# Refining a minibinder against a 3D domain-containing protein

The target is a 3D domain-containing protein from Heliobacterium mobile, and the sequence used here may represent just one domain. Its binding site consists mostly of loops.

Target sequence: MDPTPSRGGRPKPTYEITAYTLSDKGMNGRGITASGTRAKPGRTIAAGPEIPFGTKVIIEGVGERIVEDRGGAIRHGHIDLLVSDTKTALEFGRQHLKVHILDGR

Starting binder, 84 residues: SEEEKILKVGKIMLENMNDILDKIAEKVEKEGKGYSDEEKLKMAAREFSKVLLKIMKKYGVDNEDFLKNYTESFEGAYRHLLNQ

Modelled complex:
Amino acid sequence: MDPTPSRGGRPKPTYEITAYTLSDKGMNGRGITASGTRAKPGRTIAAGPEIPFGTKVIIEGVGERIVEDRGGAIRHGHIDLLVSDTKTALEFGRQHLKVHILDGR
Amino acid sequence: SEEEKILKVGKIMLENMNDILDKIAEKVEKEGKGYSDEEKLKMAAREFSKVLLKIMKKYGVDNEDFLKNYTESFEGAYRHLLNQ
Repeated sequence: MDPTPSRGGRPKPTYEITAYTLSDKGMNGRGITASGTRAKPGRTIAAGPEIPFGTKVIIEGVGERIVEDRGGAIRHGHIDLLVSDTKTALEFGRQHLKVHILDGR
Repeated sequence: SEEEKILKVGKIMLENMNDILDKIAEKVEKEGKGYSDEEKLKMAAREFSKVLLKIMKKYGVDNEDFLKNYTESFEGAYRHLLNQ
């Protein structure tokens, strides 16, 4: 057998994931994110500075999202998932999920 | 509207973020030889702020908080890269 060295990606860190809606007061009232995009459920997440704006991530059990926002309470290891309504946010709750950070390489 | 102008700036920034990062990193390596990490960070933040301000002015955005908050977010990301 010829073992081919495989460089798997870095381990997928576990993030604490919560959810928020545009009706929450922290969206500057108009749905424009800190990076200057229009927030969109299903695409936008808020994350700490360790993940640059524009970075795509894959959240296990959730799918692909883009870091477009920040929040004063969002720390390292926390992602706030933008969802369409309060019922969806409450059903999501607080979960600890593996996150694959895509760095564009 | 002010919102439409900010959205144009944000779109341009995100579409070009990798290129902006690469160019800033190149400049820091060439002009910041011998700098401490803190000096490199300050230089990177200034260069990012210049790029963002230029684009903001081109599209008529005069928003100090947007400029400051975006630049601080970039600074945090760049600091993380320097620590790897």

The binder's first and third helices meet the target around its Ile32 to Arg38 segment and its Pro49 to Phe53 segment. All structures here are models, and every effect on binding is predicted by scoring them, not measured. Each variant is built from and compared with the reference, the best design so far. Mutations always belong to the binder.

## 1. Gly10Tyr

Gly10, in the first helix, lies just within reach of target Ser35 and Gly36. With tyrosine here, the variant ranks far lower and is dropped. The model cannot place it confidently on the target. Glycine probably lets the helix approach the loop more closely than a bulky ring allows.

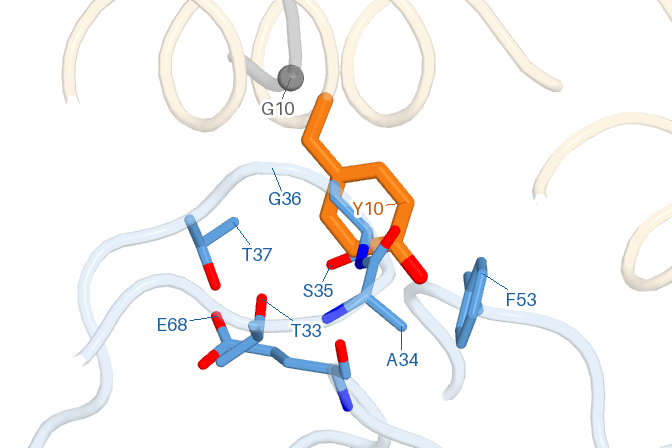
Gly10Tyr is overlaid on the reference pose near target Ser35, Gly36 and Thr37, with the old side chain gray, the new one orange and target residues blue. These views use one predicted model apiece and draw its polar contacts as dashes; the text counts only contacts that most of the models share.

## 2. Tyr70Leu

Binder Tyr70, in the third helix, hydrogen-bonds to the backbone of target Ser35 and rests against Ser35 and Phe53. The calculation strongly disfavors leucine, and no reliable pose emerges. Leucine is hydrophobic but has neither a ring nor a side-chain hydrogen-bond donor, so either loss could be responsible.

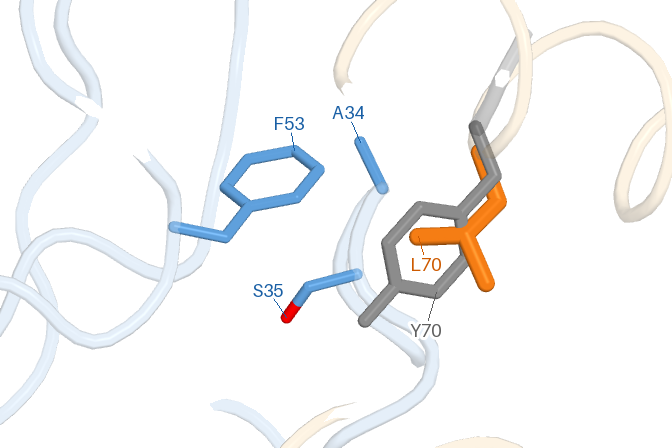
Tyr70Leu is shown with target Ala34, Ser35 and Phe53.

## 3. Ile6Pro and Phe66Glu

Ile6 grazes target Ile32 and Gly36, while Phe66 lies against target Ser35 and Gly36. Together, the mutations are predicted to be very harmful, and the binding arrangement becomes uncertain. Proline may distort the first helix, and glutamate may put a charge where it is poorly solvated. Their effects cannot be separated.

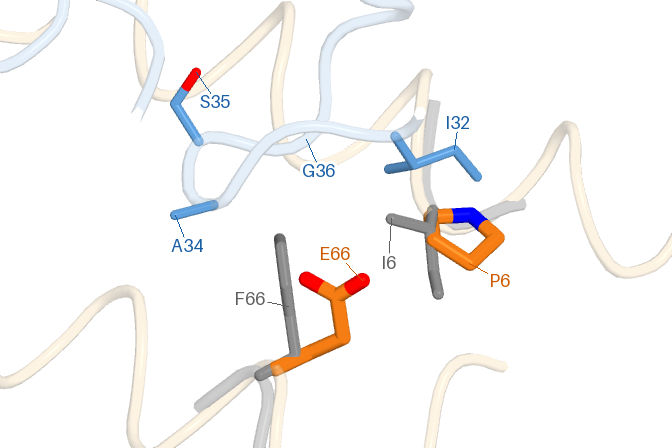
Ile6Pro and Phe66Glu are overlaid on the reference pose near target Ile32, Ser35 and Gly36.

## 4. Glu3Pro

Near the binder's amino terminus, Glu3 contacts target Arg30 and Ile32 and forms a salt bridge with the arginine. The proline variant underperforms in silico and is set aside. Pro3 only brushes Ile32, so the lost packing and charge pairing are plausible causes.

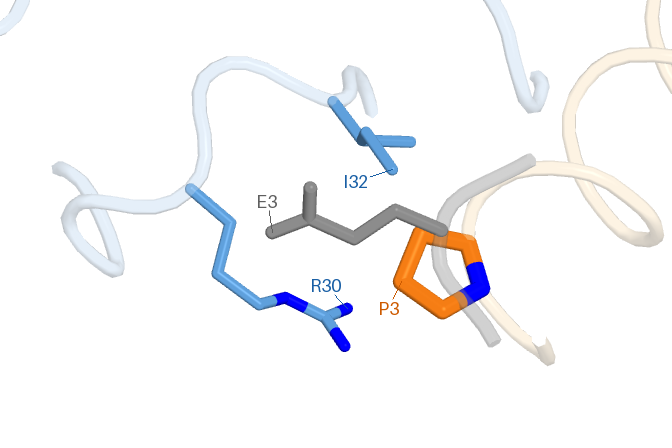
Glu3Pro is shown with target Arg30 and Ile32.

## 5. Leu14Met and Tyr70Phe

Leu14, in the first helix, contacts target Thr37 and Phe53, and Tyr70 bonds to the target's Ser35 backbone. This variant is far inferior by the score, with no dependable pose. Phenylalanine keeps the ring but lacks the hydroxyl, which suggests that the hydrogen bond matters. The more flexible methionine could also contribute.

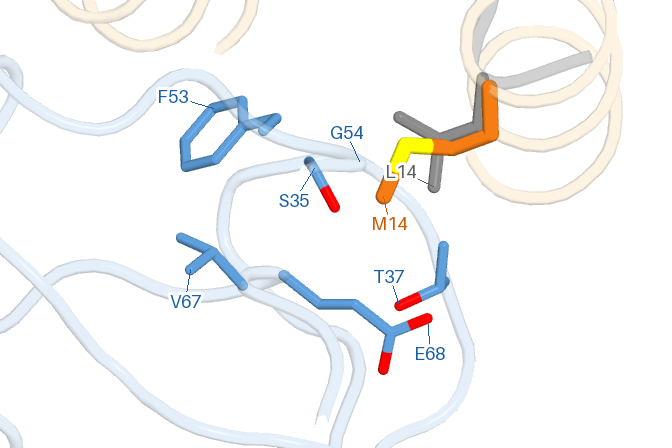
Leu14Met is shown with target Ser35, Thr37, Phe53 and Gly54.

## 6. Leu7Met

Leu7 nestles against target Ile32, Thr37 and Arg38. Methionine ranks lower, and the model is unsure where the variant sits. Since both residues are hydrophobic and similar in size, this patch may prefer leucine's branched shape to a flexible, unbranched chain.

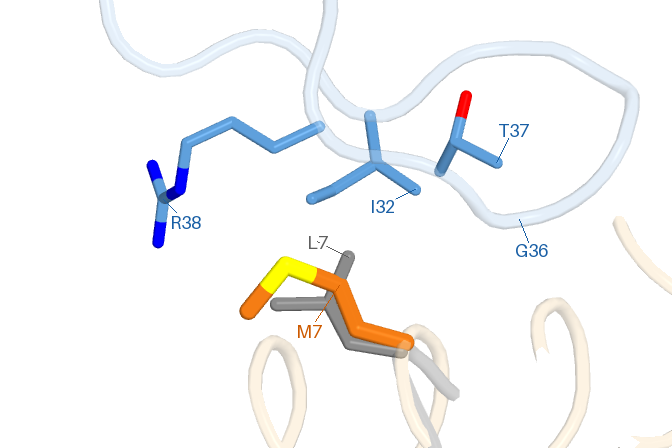
Leu7Met is shown with target Ile32, Gly36, Thr37 and Arg38.

## 7. Ile6Val and Ser73Phe

Ile6 has only marginal contact with the target. Ser73, in the third helix, touches target Phe53 and hydrogen-bonds to target Arg70. The pair underperforms badly in silico and yields no trustworthy pose. Replacing a small polar residue with a large ring seems the likelier problem, although the valine is not tested separately.

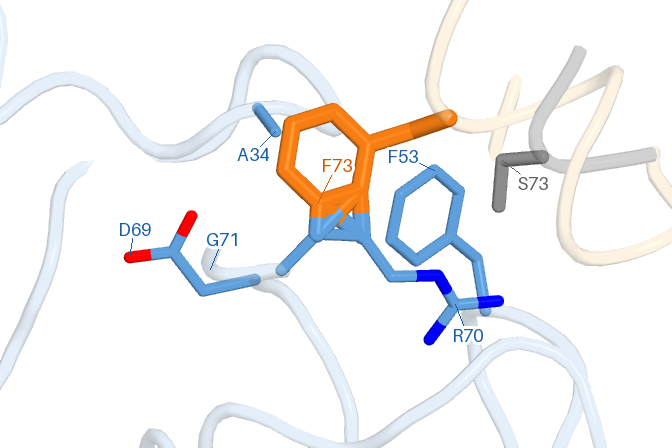
Ser73Phe is shown with target Ala34, Phe53 and Arg70.

## 8. Ser73Ile and Gln84Leu

Ser73, beside target Phe53 and Arg70, now changes along with Gln84, the terminal residue, which has no consistent target contact. The variant is heavily disfavored by the calculation, and its placement is unresolved. Isoleucine adds bulk and removes the hydroxyl, so it may fit poorly against the target.

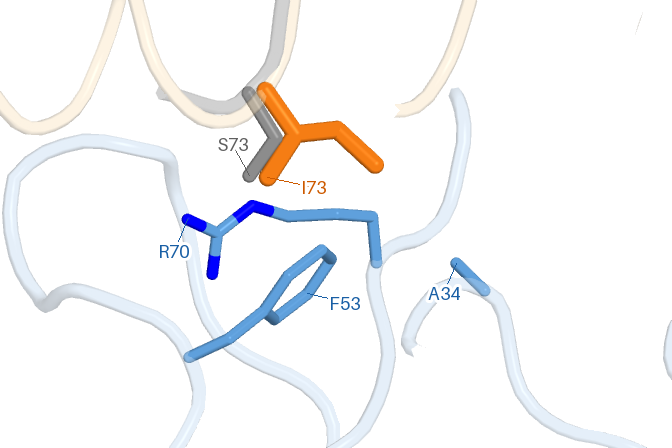
Ser73Ile is overlaid on the reference pose near target Ala34, Phe53 and Arg70.

## 9. Leu14Tyr and Phe66Met

Leu14 covers target Thr37 and Phe53, and Phe66 covers target Ser35 and Gly36. The double mutant ranks much lower and cannot be positioned reliably. Tyrosine may crowd the first patch, while methionine may cover the second less well than a flat ring. Either could account for the result.

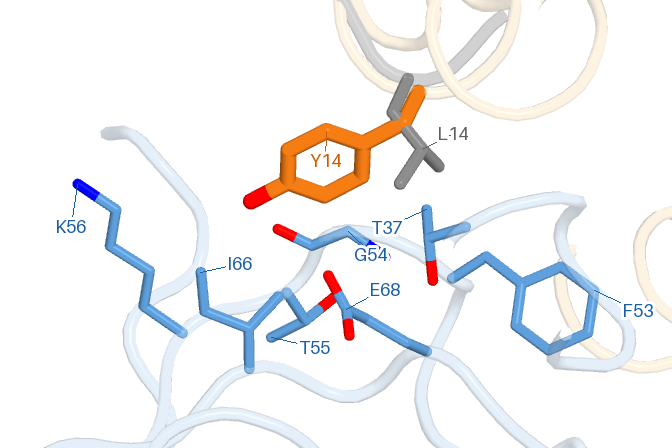
Leu14Tyr is overlaid on the reference pose near target Thr37, Phe53 and Gly54.

## 10. Ser73Ile and Gln84Trp

Isoleucine again replaces Ser73 next to target Phe53 and Arg70, this time with tryptophan replacing the noncontacting Gln84. The combination is predicted to be highly harmful, and no clear pose is found. Similar outcomes with different terminal residues point toward position 73, without strictly isolating it.

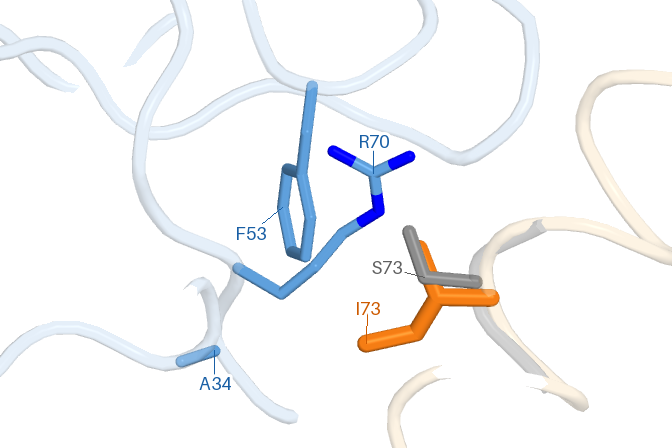
Ser73Ile is shown with target Ala34, Phe53 and Arg70.

## 11. Glu3Tyr and Phe66Tyr

Glu3 pairs with target Arg30 and touches Ile32, while Phe66 sits on the target's Ser35 and Gly36. By the score, the variant is greatly inferior, and its pose is uncertain. Tyr3 cannot form the salt bridge, and the hydroxyl added at position 66 may lack room or a partner.

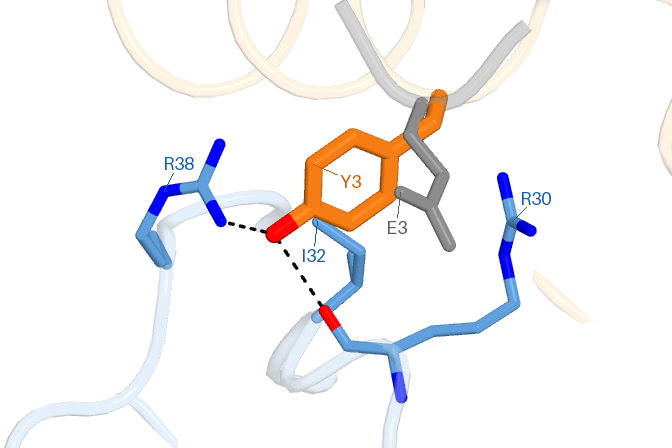
Glu3Tyr is shown with target Arg30, Ile32 and Arg38.

## 12. His80Asn

His80, late in the third helix, lies against target Glu50. The asparagine variant outperforms the reference by a wide margin in silico and takes its place.

Asn80 itself only skims target Glu50 and Pro52, but contacts shift elsewhere. Binder Asn69 now meets target Ala34 and Phe53, and Ser73 hydrogen-bonds to the Phe53 backbone. Meanwhile, Leu14 loses target Thr37, Phe66 loses target Gly36, and Ala77 loses its backbone hydrogen bond with target Pro49. The smaller side chain may let the helix settle more favorably around Phe53, so a mutation's benefit need not lie in its own contacts.

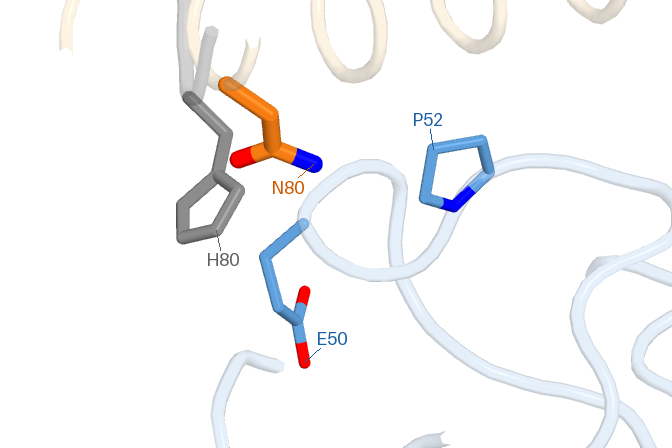
His80Asn is shown near target Glu50 and Pro52, with the earlier binder overlaid on the variant's pose.

## 13. Asp19Glu and Gly32Ala

Neither Asp19, in the first helix, nor Gly32, in a binder loop, makes lasting contact with the target. The calculation favors the variant, and both mutations join the reference. The new residues also stay clear of the target, so contacts do not explain the gain. Glutamate's greater helix propensity or alanine's lower flexibility might steady the binder's fold.

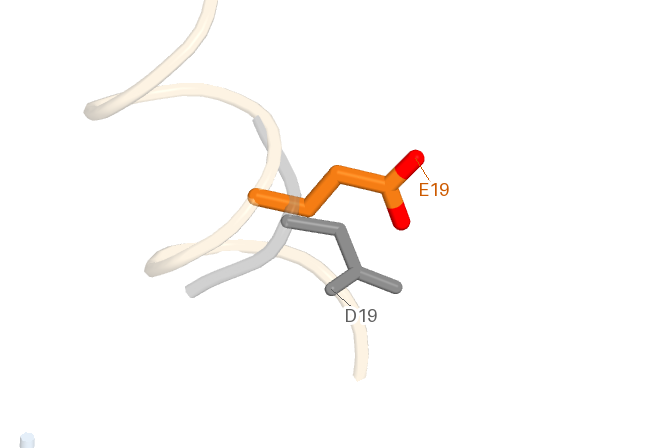
Asp19Glu is shown, with no target residue close enough to be drawn.

## 14. Tyr70Trp and Ala77Lys

Tyr70 bonds to the target's Ser35 backbone and contacts Ser35 and Phe53, while Ala77 touches target Pro52. The pair is predicted to be helpful, and this variant becomes the reference.

Trp70 preserves all of tyrosine's contacts, Lys77 stays against Pro52, and Phe66 gains packing against target Ser35. Tryptophan offers both a ring and a hydrogen-bond donor, a combination that leucine and phenylalanine lack. Lysine's long hydrocarbon stem may also suit the proline ring, so neither mutation can take sole credit.

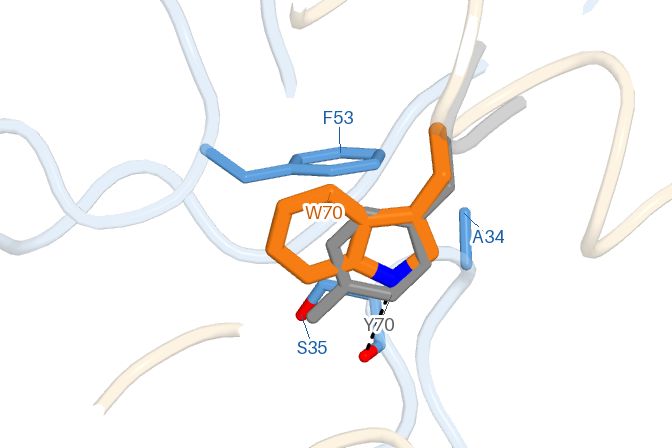
Tyr70Trp is shown with target Ala34, Ser35 and Phe53.

## 15. Gly10His and Glu72Lys

Gly10 lightly touches target Ser35 and Gly36, and Glu72, in the third helix, grazes target Pro49. This variant ranks far lower and is not kept.

His10 hydrogen-bonds to the Ser35 backbone and presses against target Ser35, Gly36 and Thr37. Ile6 gains contact with Gly36, and Lys72 remains marginal. However, Leu7 loses target Ile32 and Leu14 loses target Phe53. Bulk at position 10 may pry these hydrophobic contacts apart, consistent with the tyrosine result, although the charge reversal could also matter. New contacts do not guarantee a better design.

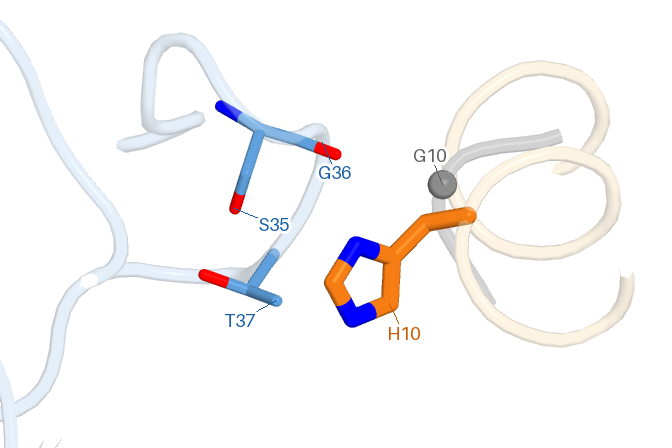
Gly10His is shown with target Ser35, Gly36 and Thr37.

## 16. Phe66Arg and Trp70Val

Phe66 and Trp70 both rest on target Ser35, and Trp70 also bonds to its backbone and contacts Phe53. The variant is much inferior by the score and has no convincing pose. It probably suffers from losing both rings and the hydrogen bond while gaining a charge beside the loop.

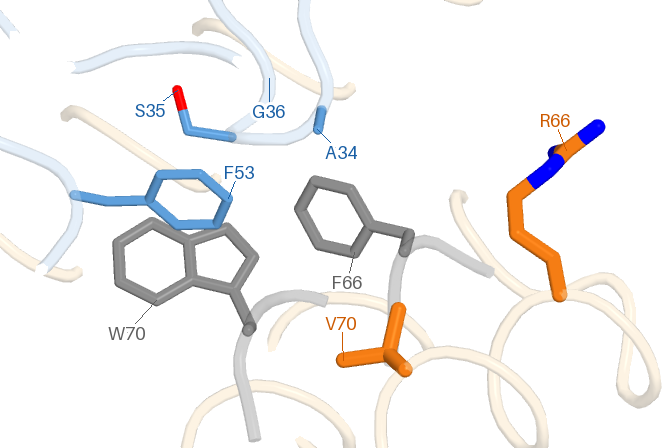
Phe66Arg and Trp70Val are overlaid on the reference pose near target Ala34, Ser35, Gly36 and Phe53.

## What the target wants from a binder

The best design is variant 14, which carries Asp19Glu, Gly32Ala, Tyr70Trp, Ala77Lys and His80Asn. It ranks far higher than the starting binder, and its interface is predicted with confidence.

Final sequence: SEEEKILKVGKIMLENMNEILDKIAEKVEKEAKGYSDEEKLKMAAREFSKVLLKIMKKYGVDNEDFLKNWTESFEGKYRNLLNQ

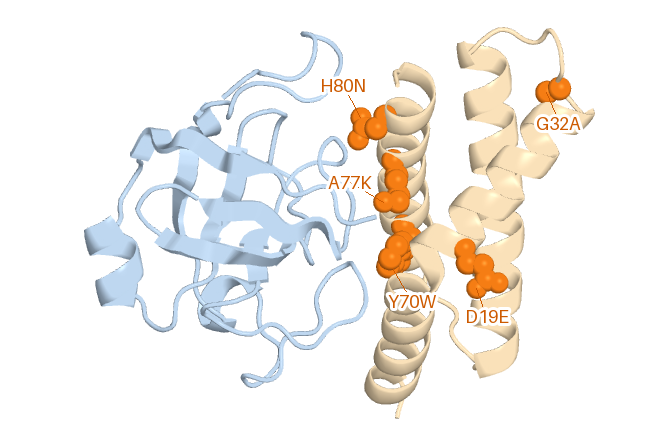
The final complex shows the target in pale blue, the binder in pale orange and the side chains that differ from the start as orange spheres.

The predictions favor an interface centered on target Ser35 and Phe53. Binder position 70 spans both and appears to need an aromatic side chain with a hydrogen-bond donor, as in tryptophan or tyrosine. Nearby, Asn69 meets target Ala34, Phe53 and Arg70, and the small, polar Ser73 bonds to the Phe53 backbone. Lys77 covers target Pro52, and asparagine is preferred to histidine at position 80.

Hydrophobic support comes from Leu7 against target Ile32, Thr37 and Arg38, Leu14 against Phe53, and Phe66 against Ser35. The evidence for keeping Leu14, Phe66 and Ser73 is less direct, because each changes only in double mutants. Glu3 is preferred to proline and still touches target Ile32, although its salt bridge is absent from the final model.

The calculations argue against large side chains at positions 10 and 73, proline early in the first helix, charge at position 66, and loss of the ring or donor at position 70. They favor close fit to the target's loops over added bulk.